Recognition of a Caballeronia sensor histidine kinase by an antibody Fv

The binder covered a largely helical surface, with adjoining loops, on a PAS/PAC sensor hybrid histidine kinase from Caballeronia. Arginines, a lysine and glutamates lay there among small polar and nonpolar side chains.

Target sequence: MVRVLVVDDEPAIADSLSIILKDAGYEVASAADGRSALAMATEWRPDIILSDLTMPRMGGEELLRRLKRTHALAHVPMIAMSALAPRAGLGFAGFLQKPFSILAMLKLIKKTAS

Starting Fv: VH: QVQLQESGPGLVKPSETLSLTCTVSGGSIFYYYLSWVRQPPGKGLEWIGYILGGVLTNYNPSLKSRLTISVDMSKSQFSLTLSSATAADTAVYYCAREGDDLPAQVFDYWGQGTLVTVSS VL: DIVMTQSPLSLPVTPGEPASISCRSSQSLLDDFGDSLLAWYLQKPGQSPQLLIYLASNRLSGVPDRFSGSGSGTDFTLKISRVEAEDVGVYYCMQSLQLPYTFGQGTRLEIK

Computed backbone of the complex, before any changes:
Amino acid sequence: MVRVLVVDDEPAIADSLSIILKDAGYEVASAADGRSALAMATEWRPDIILSDLTMPRMGGEELLRRLKRTHALAHVPMIAMSALAPRAGLGFAGFLQKPFSILAMLKLIKKTAS
Amino acid sequence: QVQLQESGPGLVKPSETLSLTCTVSGGSIFYYYLSWVRQPPGKGLEWIGYILGGVLTNYNPSLKSRLTISVDMSKSQFSLTLSSATAADTAVYYCAREGDDLPAQVFDYWGQGTLVTVSS
Amino acid sequence: DIVMTQSPLSLPVTPGEPASISCRSSQSLLDDFGDSLLAWYLQKPGQSPQLLIYLASNRLSGVPDRFSGSGSGTDFTLKISRVEAEDVGVYYCMQSLQLPYTFGQGTRLEIK
Repeated sequence: MVRVLVVDDEPAIADSLSIILKDAGYEVASAADGRSALAMATEWRPDIILSDLTMPRMGGEELLRRLKRTHALAHVPMIAMSALAPRAGLGFAGFLQKPFSILAMLKLIKKTAS
Repeated sequence: QVQLQESGPGLVKPSETLSLTCTVSGGSIFYYYLSWVRQPPGKGLEWIGYILGGVLTNYNPSLKSRLTISVDMSKSQFSLTLSSATAADTAVYYCAREGDDLPAQVFDYWGQGTLVTVSS
Repeated sequence: DIVMTQSPLSLPVTPGEPASISCRSSQSLLDDFGDSLLAWYLQKPGQSPQLLIYLASNRLSGVPDRFSGSGSGTDFTLKISRVEAEDVGVYYCMQSLQLPYTFGQGTRLEIK
């Protein structure tokens, strides 16, 4: 079962995405910021991270940097959720421009997991 | 305010296990890289290793076979053990934590350091 | 391992005059984000190291503005515009681009 870590500082969004992903057959955990996400990933070992870019303490770009520098987590693809595209060349596996459809999200996650 | 303090025996016999504990107050220990760094007398600094999330460890390859870093959540402590100690392990040992909001892996908080001597 | 080489190893300075410390890495410290993962620490006599500069040029809050860091890739410099007595100690550069993290040998700054 593919594990998806959802990272968003808005609980209603994180809860809604978690429900949708669980219904689609994914195992899901959530974190409220990049700092918490990084710590959780060391133990839970997600297969994919779906993360907002703008968050307190540690945003999504810094989270990507930390994942790449942590050898046990460097292979985990990260999909950005954002109103604006992330900077080119940083190494996000994909991007969901807000507002995005559930279908677009599920297609991108399925593509990234394969 | 985050404060770190090392504790443990100052004298260790050769072939025995060197064991130190760092107590962290005024800050979280699970969400940050927690590191050990040592400095032999009169010499430079050597990174020993870190732990993140209470479970993910990375050790300096020069020490990896003898080294364990662990966390005790209930005591807000993390610990270092280095088995089969030799005189080359004589050093001041520092614990350190990364900064709260810095965009880089750097050591913003340091303990005071504790000298461990490995000698008969 | 990335080797960090500092020069000079000993730096006697007259108070009020500038000082410059060089750090060279055996490999580029530039990451995918365009930042050089190089930090500077000061260890004052009898004290633990303290962070001064991160990402080659960013001063930690509370560090006096007479300290400045520069450089990118493999060549880095720490400058002190006007040395004060409290600046005495050993300066270390450290790379955090790849494990194991490594320090330079240290530069001992002393007042003439």

Numbering runs sequentially along each chain rather than following an antibody scheme. Binder residues are labelled VH or VL, and unlabelled residues belong to the target. All structures and binding effects are computed estimates that await experimental confirmation. Each variant was built on, and compared with, the best design so far, called the template.

1. The substitution VH F30K replaced a CDR-H1 phenylalanine that only grazed Ala39. Computed against the template, the outcome was negative for binding, and the starting design was retained. The variant could not be placed reliably on the target. So slight a contact hardly explained this, but the ring may have supported the loop, or the added positive charge may have suited an arginine-rich surface poorly.

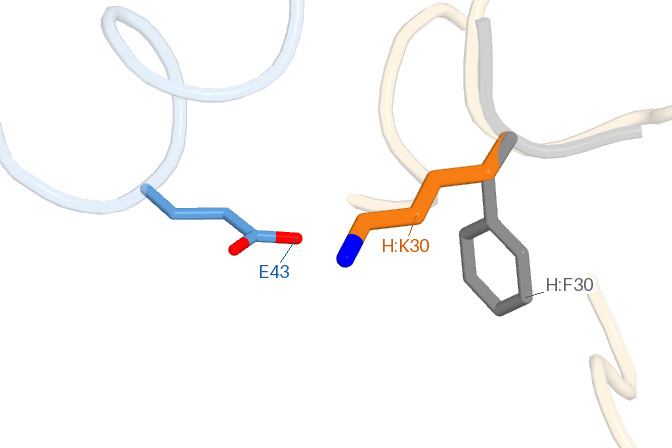
VH F30K is shown with target Glu43, with the old side chain in gray, the new one in orange and the target in blue. The close-ups each come from a single predicted structure, whose polar contacts are dashed; only those that persist from model to model count as bonds in the text.

2. VH Y31E was combined with VH V55T. VH Tyr31 had rested against Arg35, Ser36 and Ala39, its backbone hydrogen-bonded to Arg35, while VH Val55 in CDR-H2 lay against Thr42 and Glu43. With these substitutions, predicted binding rose sharply, and the variant became the template. VH Glu31 preserved the tyrosine's contacts and added a hydrogen bond to Ser36 and a salt bridge to Arg57, whereas VH Thr55 only brushed its neighbors. Charge pairing was a plausible source of the gain, although neither substitution was tested alone.

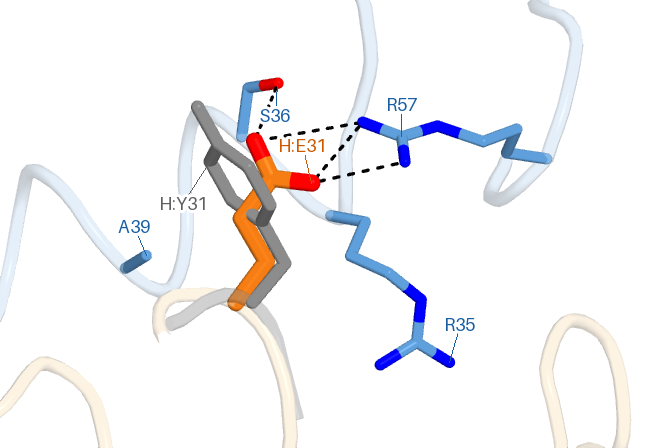
VH Y31E is shown with target Arg35, Ser36, Ala39 and Arg57.

3. VH T55R was paired with VL F33D. The threonine had made light contact with Thr42 and Glu43, and VL Phe33 in CDR-L1 had nestled against Glu61, Leu64, Arg65 and Leu90. The complex was predicted to form far less readily, so the template stood. No dependable binding geometry emerged. Aspartate would have put a charge beside the leucines and Glu61, but the bulky arginine could also have been responsible.

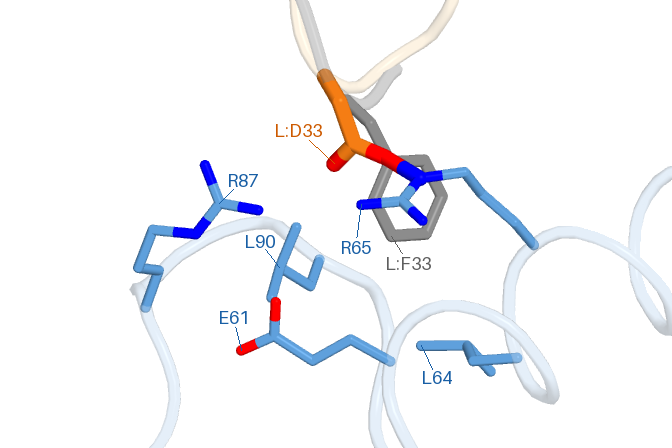
VL F33D is shown with target Glu61, Leu64, Arg65, Arg87 and Leu90.

4. VH T55H accompanied VH E98D, altering the same lightly engaged threonine and a CDR-H3 glutamate that formed salt bridges with Arg35 and Arg66. The computed effect on binding was unfavorable, and neither was kept. VH His55 lay against Glu43, and VH Asp98 maintained the salt bridges. Elsewhere, VL Asp31 switched from Arg65 to Arg69, VL Asp32 lost Lys68, and VL Phe33 traded Glu61 for Lys68. The shorter acid or the larger histidine may have shifted the Fv enough to disturb CDR-L1.

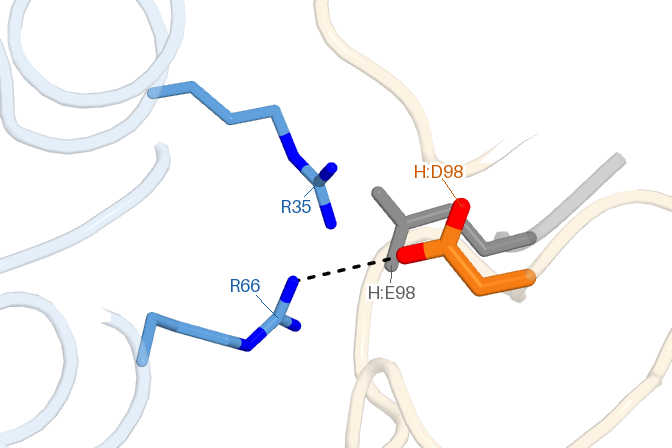
VH E98D is shown with target Arg35 and Arg66.

5. VH F30Y added a hydroxyl to a ring that, in this template, sat against Ala39. Predicted binding stayed about level, and the phenylalanine remained. The tyrosine kept that contact and hydrogen-bonded to Glu43. An exposed hydrogen bond often gains little because it replaces bonds to water. Together with the lysine variant, this suggested that the ring mattered more than a polar tip.

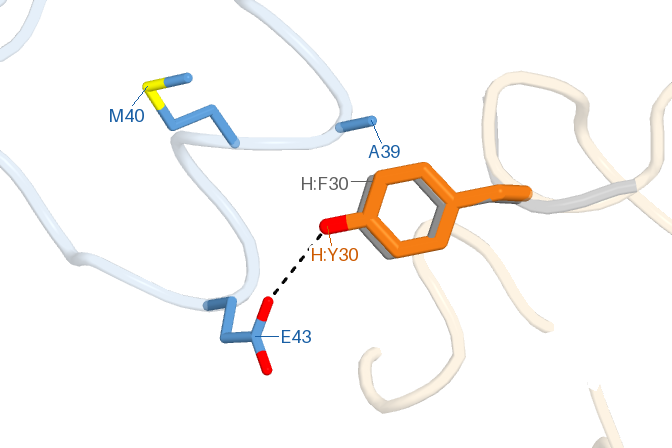
VH F30Y is shown with target Ala39, Met40 and Glu43.

6. VH Y33D replaced a CDR-H1 tyrosine that leaned on Leu38 and Arg66 and hydrogen-bonded to Thr70. The modelled complex was expected to form much less readily, and the variant was set aside. Its position on the target was uncertain. Despite the nearby arginine, aspartate probably lacked both the nonpolar surface to cover Leu38 and the reach to meet Thr70.

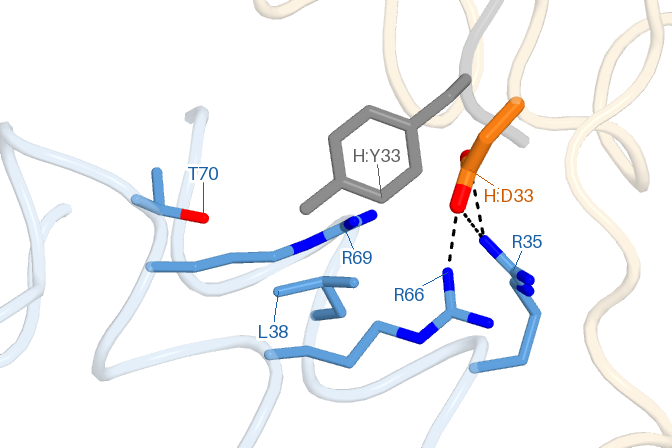
VH Y33D is shown with target Arg35, Leu38, Arg66, Arg69 and Thr70.

7. VH P103Y changed a CDR-H3 proline that skimmed Glu62, Arg65 and Arg66. Relative to the template, the computed outcome was strongly negative for binding, and proline was retained. The tyrosine pressed against Glu62 and VL Asp31 gained a salt bridge to Arg69, but VL Asp32 lost Lys68 and VL Phe33 lost Glu61. The large ring may have displaced the binder, or the loop may have needed proline's rigidity.

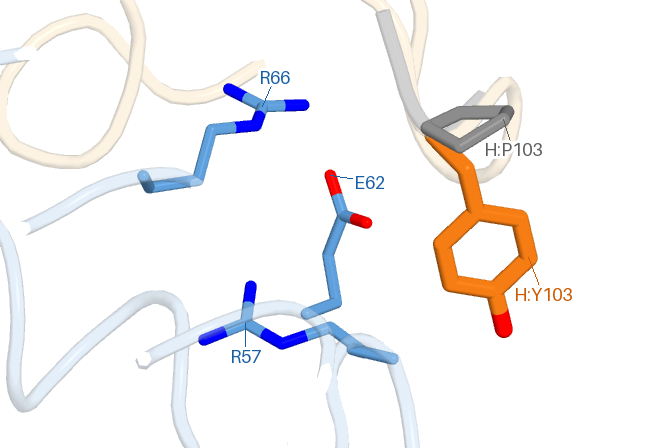
VH P103Y is shown with target Arg57, Glu62 and Arg66.

8. VL F33E, made alone, replaced the ring lying among Glu61, Leu64, Arg65 and Leu90. Predicted binding fell steeply, leaving the template unchanged. No convincing arrangement of the complex was found. The site appeared to need a hydrophobic group, and any attraction to Arg65 was probably outweighed by lost leucine contacts and repulsion from Glu61.

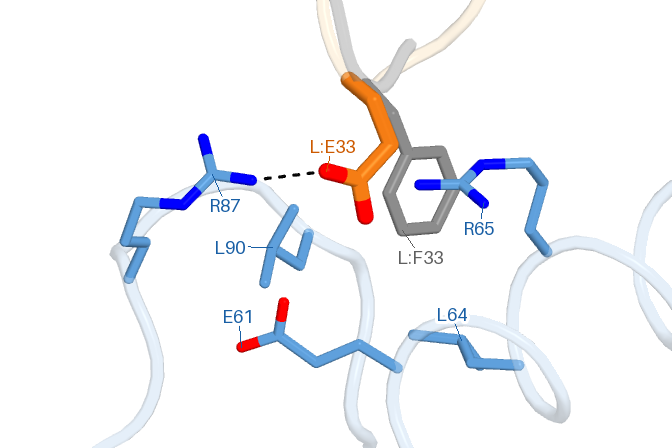
VL F33E is shown with target Glu61, Leu64, Arg65, Arg87 and Leu90.

9. VH E98Y and VL F33Y altered the glutamate paired with Arg35 and Arg66 and the phenylalanine beside Leu64 and Leu90. The complex was predicted to form far less readily, and both were dropped. The binding geometry could not be established. Loss of the acid's salt bridges was a likely cause, though a hydroxyl might also have fitted poorly near the leucines. The pairing left their contributions unresolved.

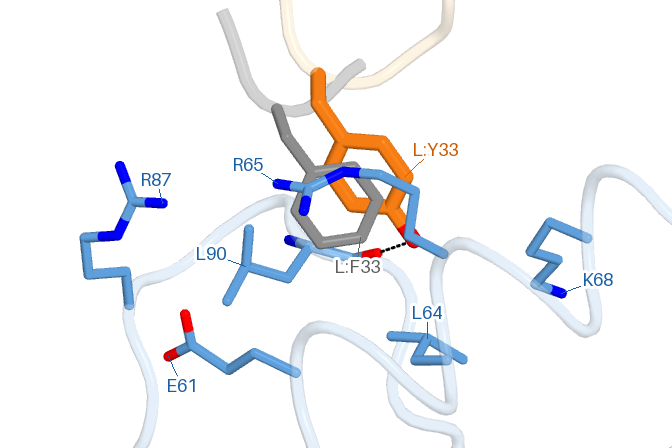
VL F33Y is shown with target Glu61, Leu64, Arg65, Lys68, Arg87 and Leu90.

10. VH F107I changed a CDR-H3 residue with no persistent target contact. The computed outcome was positive for binding, and this variant became the template. The isoleucine also stayed clear of the target, but Arg69 gained hydrogen bonds from the VL Ser96 backbone and VL Tyr101, and VH Leu56 reached Leu73. This position typically lies between the variable domains, so a smaller side chain may have adjusted how they presented their loops.

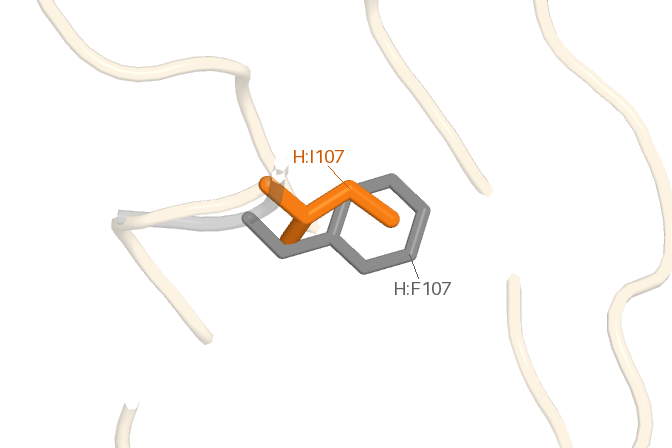
VH F107I is shown with no target residue close enough to be drawn.

11. VL L55P replaced a CDR-L2 leucine in marginal contact with Arg65. Predicted binding went up, and the substitution was carried forward. The proline made no lasting target contact, while VH Ala104 settled against Arg65 and Arg69 and formed a backbone hydrogen bond to the latter. The effect seemed indirect, with the compact proline perhaps making room for CDR-H3.

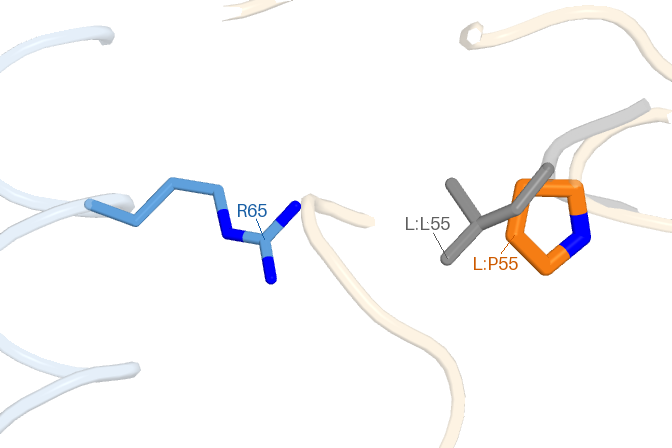
VL L55P is shown with target Arg65.

12. VH Y32V was combined with VL L37Y. VH Tyr32 had lain against Arg35, and VL Leu37 had lightly touched Arg65 and Arg69. The modelled complex was expected to form much less readily, so the template was kept. The valine scarcely reached Arg35, and the new tyrosine rested on Arg69. VH Ala104 lost Arg65 and Arg69, although new backbone hydrogen bonds linked it to Arg66 and VH Gly99 to Arg35. Either reduced cover for Arg35 or crowding near Arg69 could have been responsible.

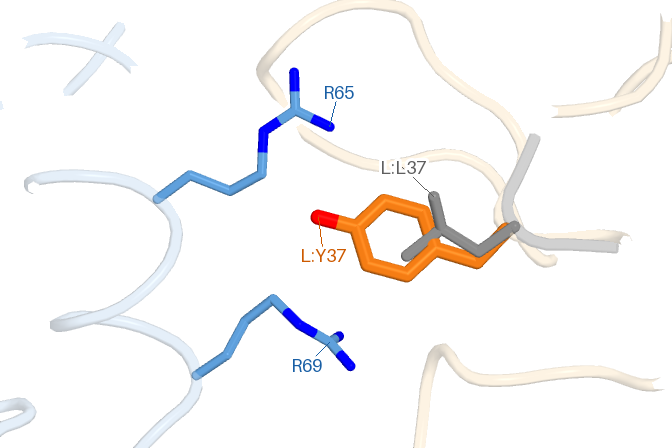
VL L37Y is shown with target Arg65 and Arg69.

13. VH Y32L replaced the tyrosine against Arg35 with no accompanying substitution. The computed effect on binding was strongly unfavorable, and tyrosine stayed. The variant had no well-defined placement. As with valine, an aliphatic group seemed a poor stand-in for an aromatic ring, whose flat face can interact favorably with arginine's guanidinium group.

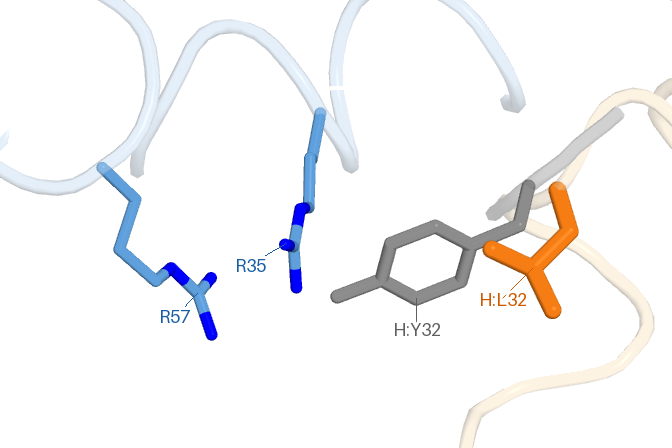
VH Y32L is shown with target Arg35 and Arg57.

14. VL S96A removed the hydroxyl from a CDR-L3 serine whose backbone hydrogen-bonded to Arg69. Predicted binding held roughly steady, and the template was retained. Alanine kept the bond, as expected for a main-chain interaction. VH Gln105 gained a hydrogen bond to Arg69, perhaps offsetting VH Ala104's loss of its own bond there and of its contact with Arg65.

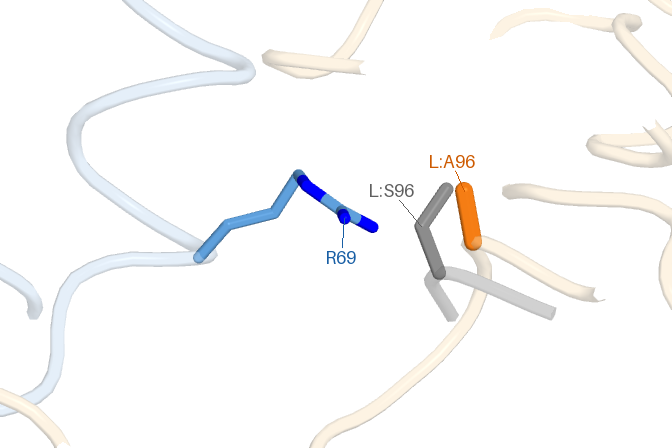
VL S96A is shown with target Arg69.

15. VH D100N neutralized a CDR-H3 aspartate whose backbone hydrogen-bonded to Arg35. The complex was predicted to form less readily, and aspartate was kept. That bond survived, but hydrogen bonds from VH Ala104 and VL Tyr101 to Arg69, and from VL Phe33 to Arg87, disappeared. The charge may have attracted the basic surface or helped shape the loop, even without a direct salt bridge.

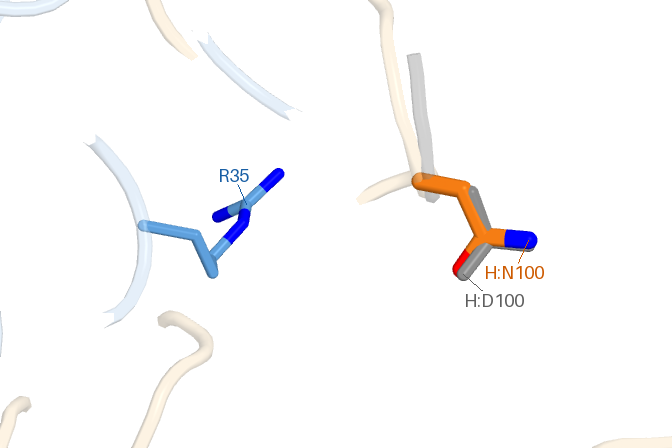
VH D100N is shown with target Arg35.

The best design overall was variant 11, carrying VH Y31E, V55T and F107I together with VL L55P. Its interface was modelled with confidence, and its predicted binding far exceeded that of the starting Fv.

Final Fv: VH: QVQLQESGPGLVKPSETLSLTCTVSGGSIFEYYLSWVRQPPGKGLEWIGYILGGTLTNYNPSLKSRLTISVDMSKSQFSLTLSSATAADTAVYYCAREGDDLPAQVIDYWGQGTLVTVSS VL: DIVMTQSPLSLPVTPGEPASISCRSSQSLLDDFGDSLLAWYLQKPGQSPQLLIYPASNRLSGVPDRFSGSGSGTDFTLKISRVEAEDVGVYYCMQSLQLPYTFGQGTRLEIK

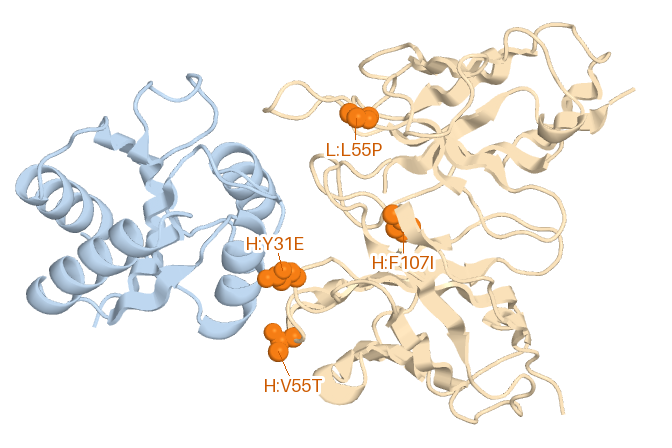
The final complex is shown with the target in pale blue, the binder in pale orange and the side chains that differ from the start as orange spheres.

The predictions favored acids facing this target's basic residues: VH Glu31 at Arg57, VH Glu98 at Arg35 and Arg66, and a retained charge at VH Asp100. VL Asp31 and Asp35 paired with Arg65, and VL Asp32 with Lys68, although these acids were never varied. Aromatic side chains were preferred at VH 30 beside Ala39, VH 32 against Arg35, VH 33 near Leu38 and Thr70, and VL 33 against Leu64 and Leu90. Arg69 was held by VL Tyr101 and by CDR-H3 and CDR-L3 backbone, an arrangement apparently helped by the smaller VH Ile107 and VL Pro55 away from direct contact. The predictions argued against charges in place of the rings at VH 30, VH 33 and VL 33, an aliphatic side chain at VH 32, and a bulky replacement for VH Pro103.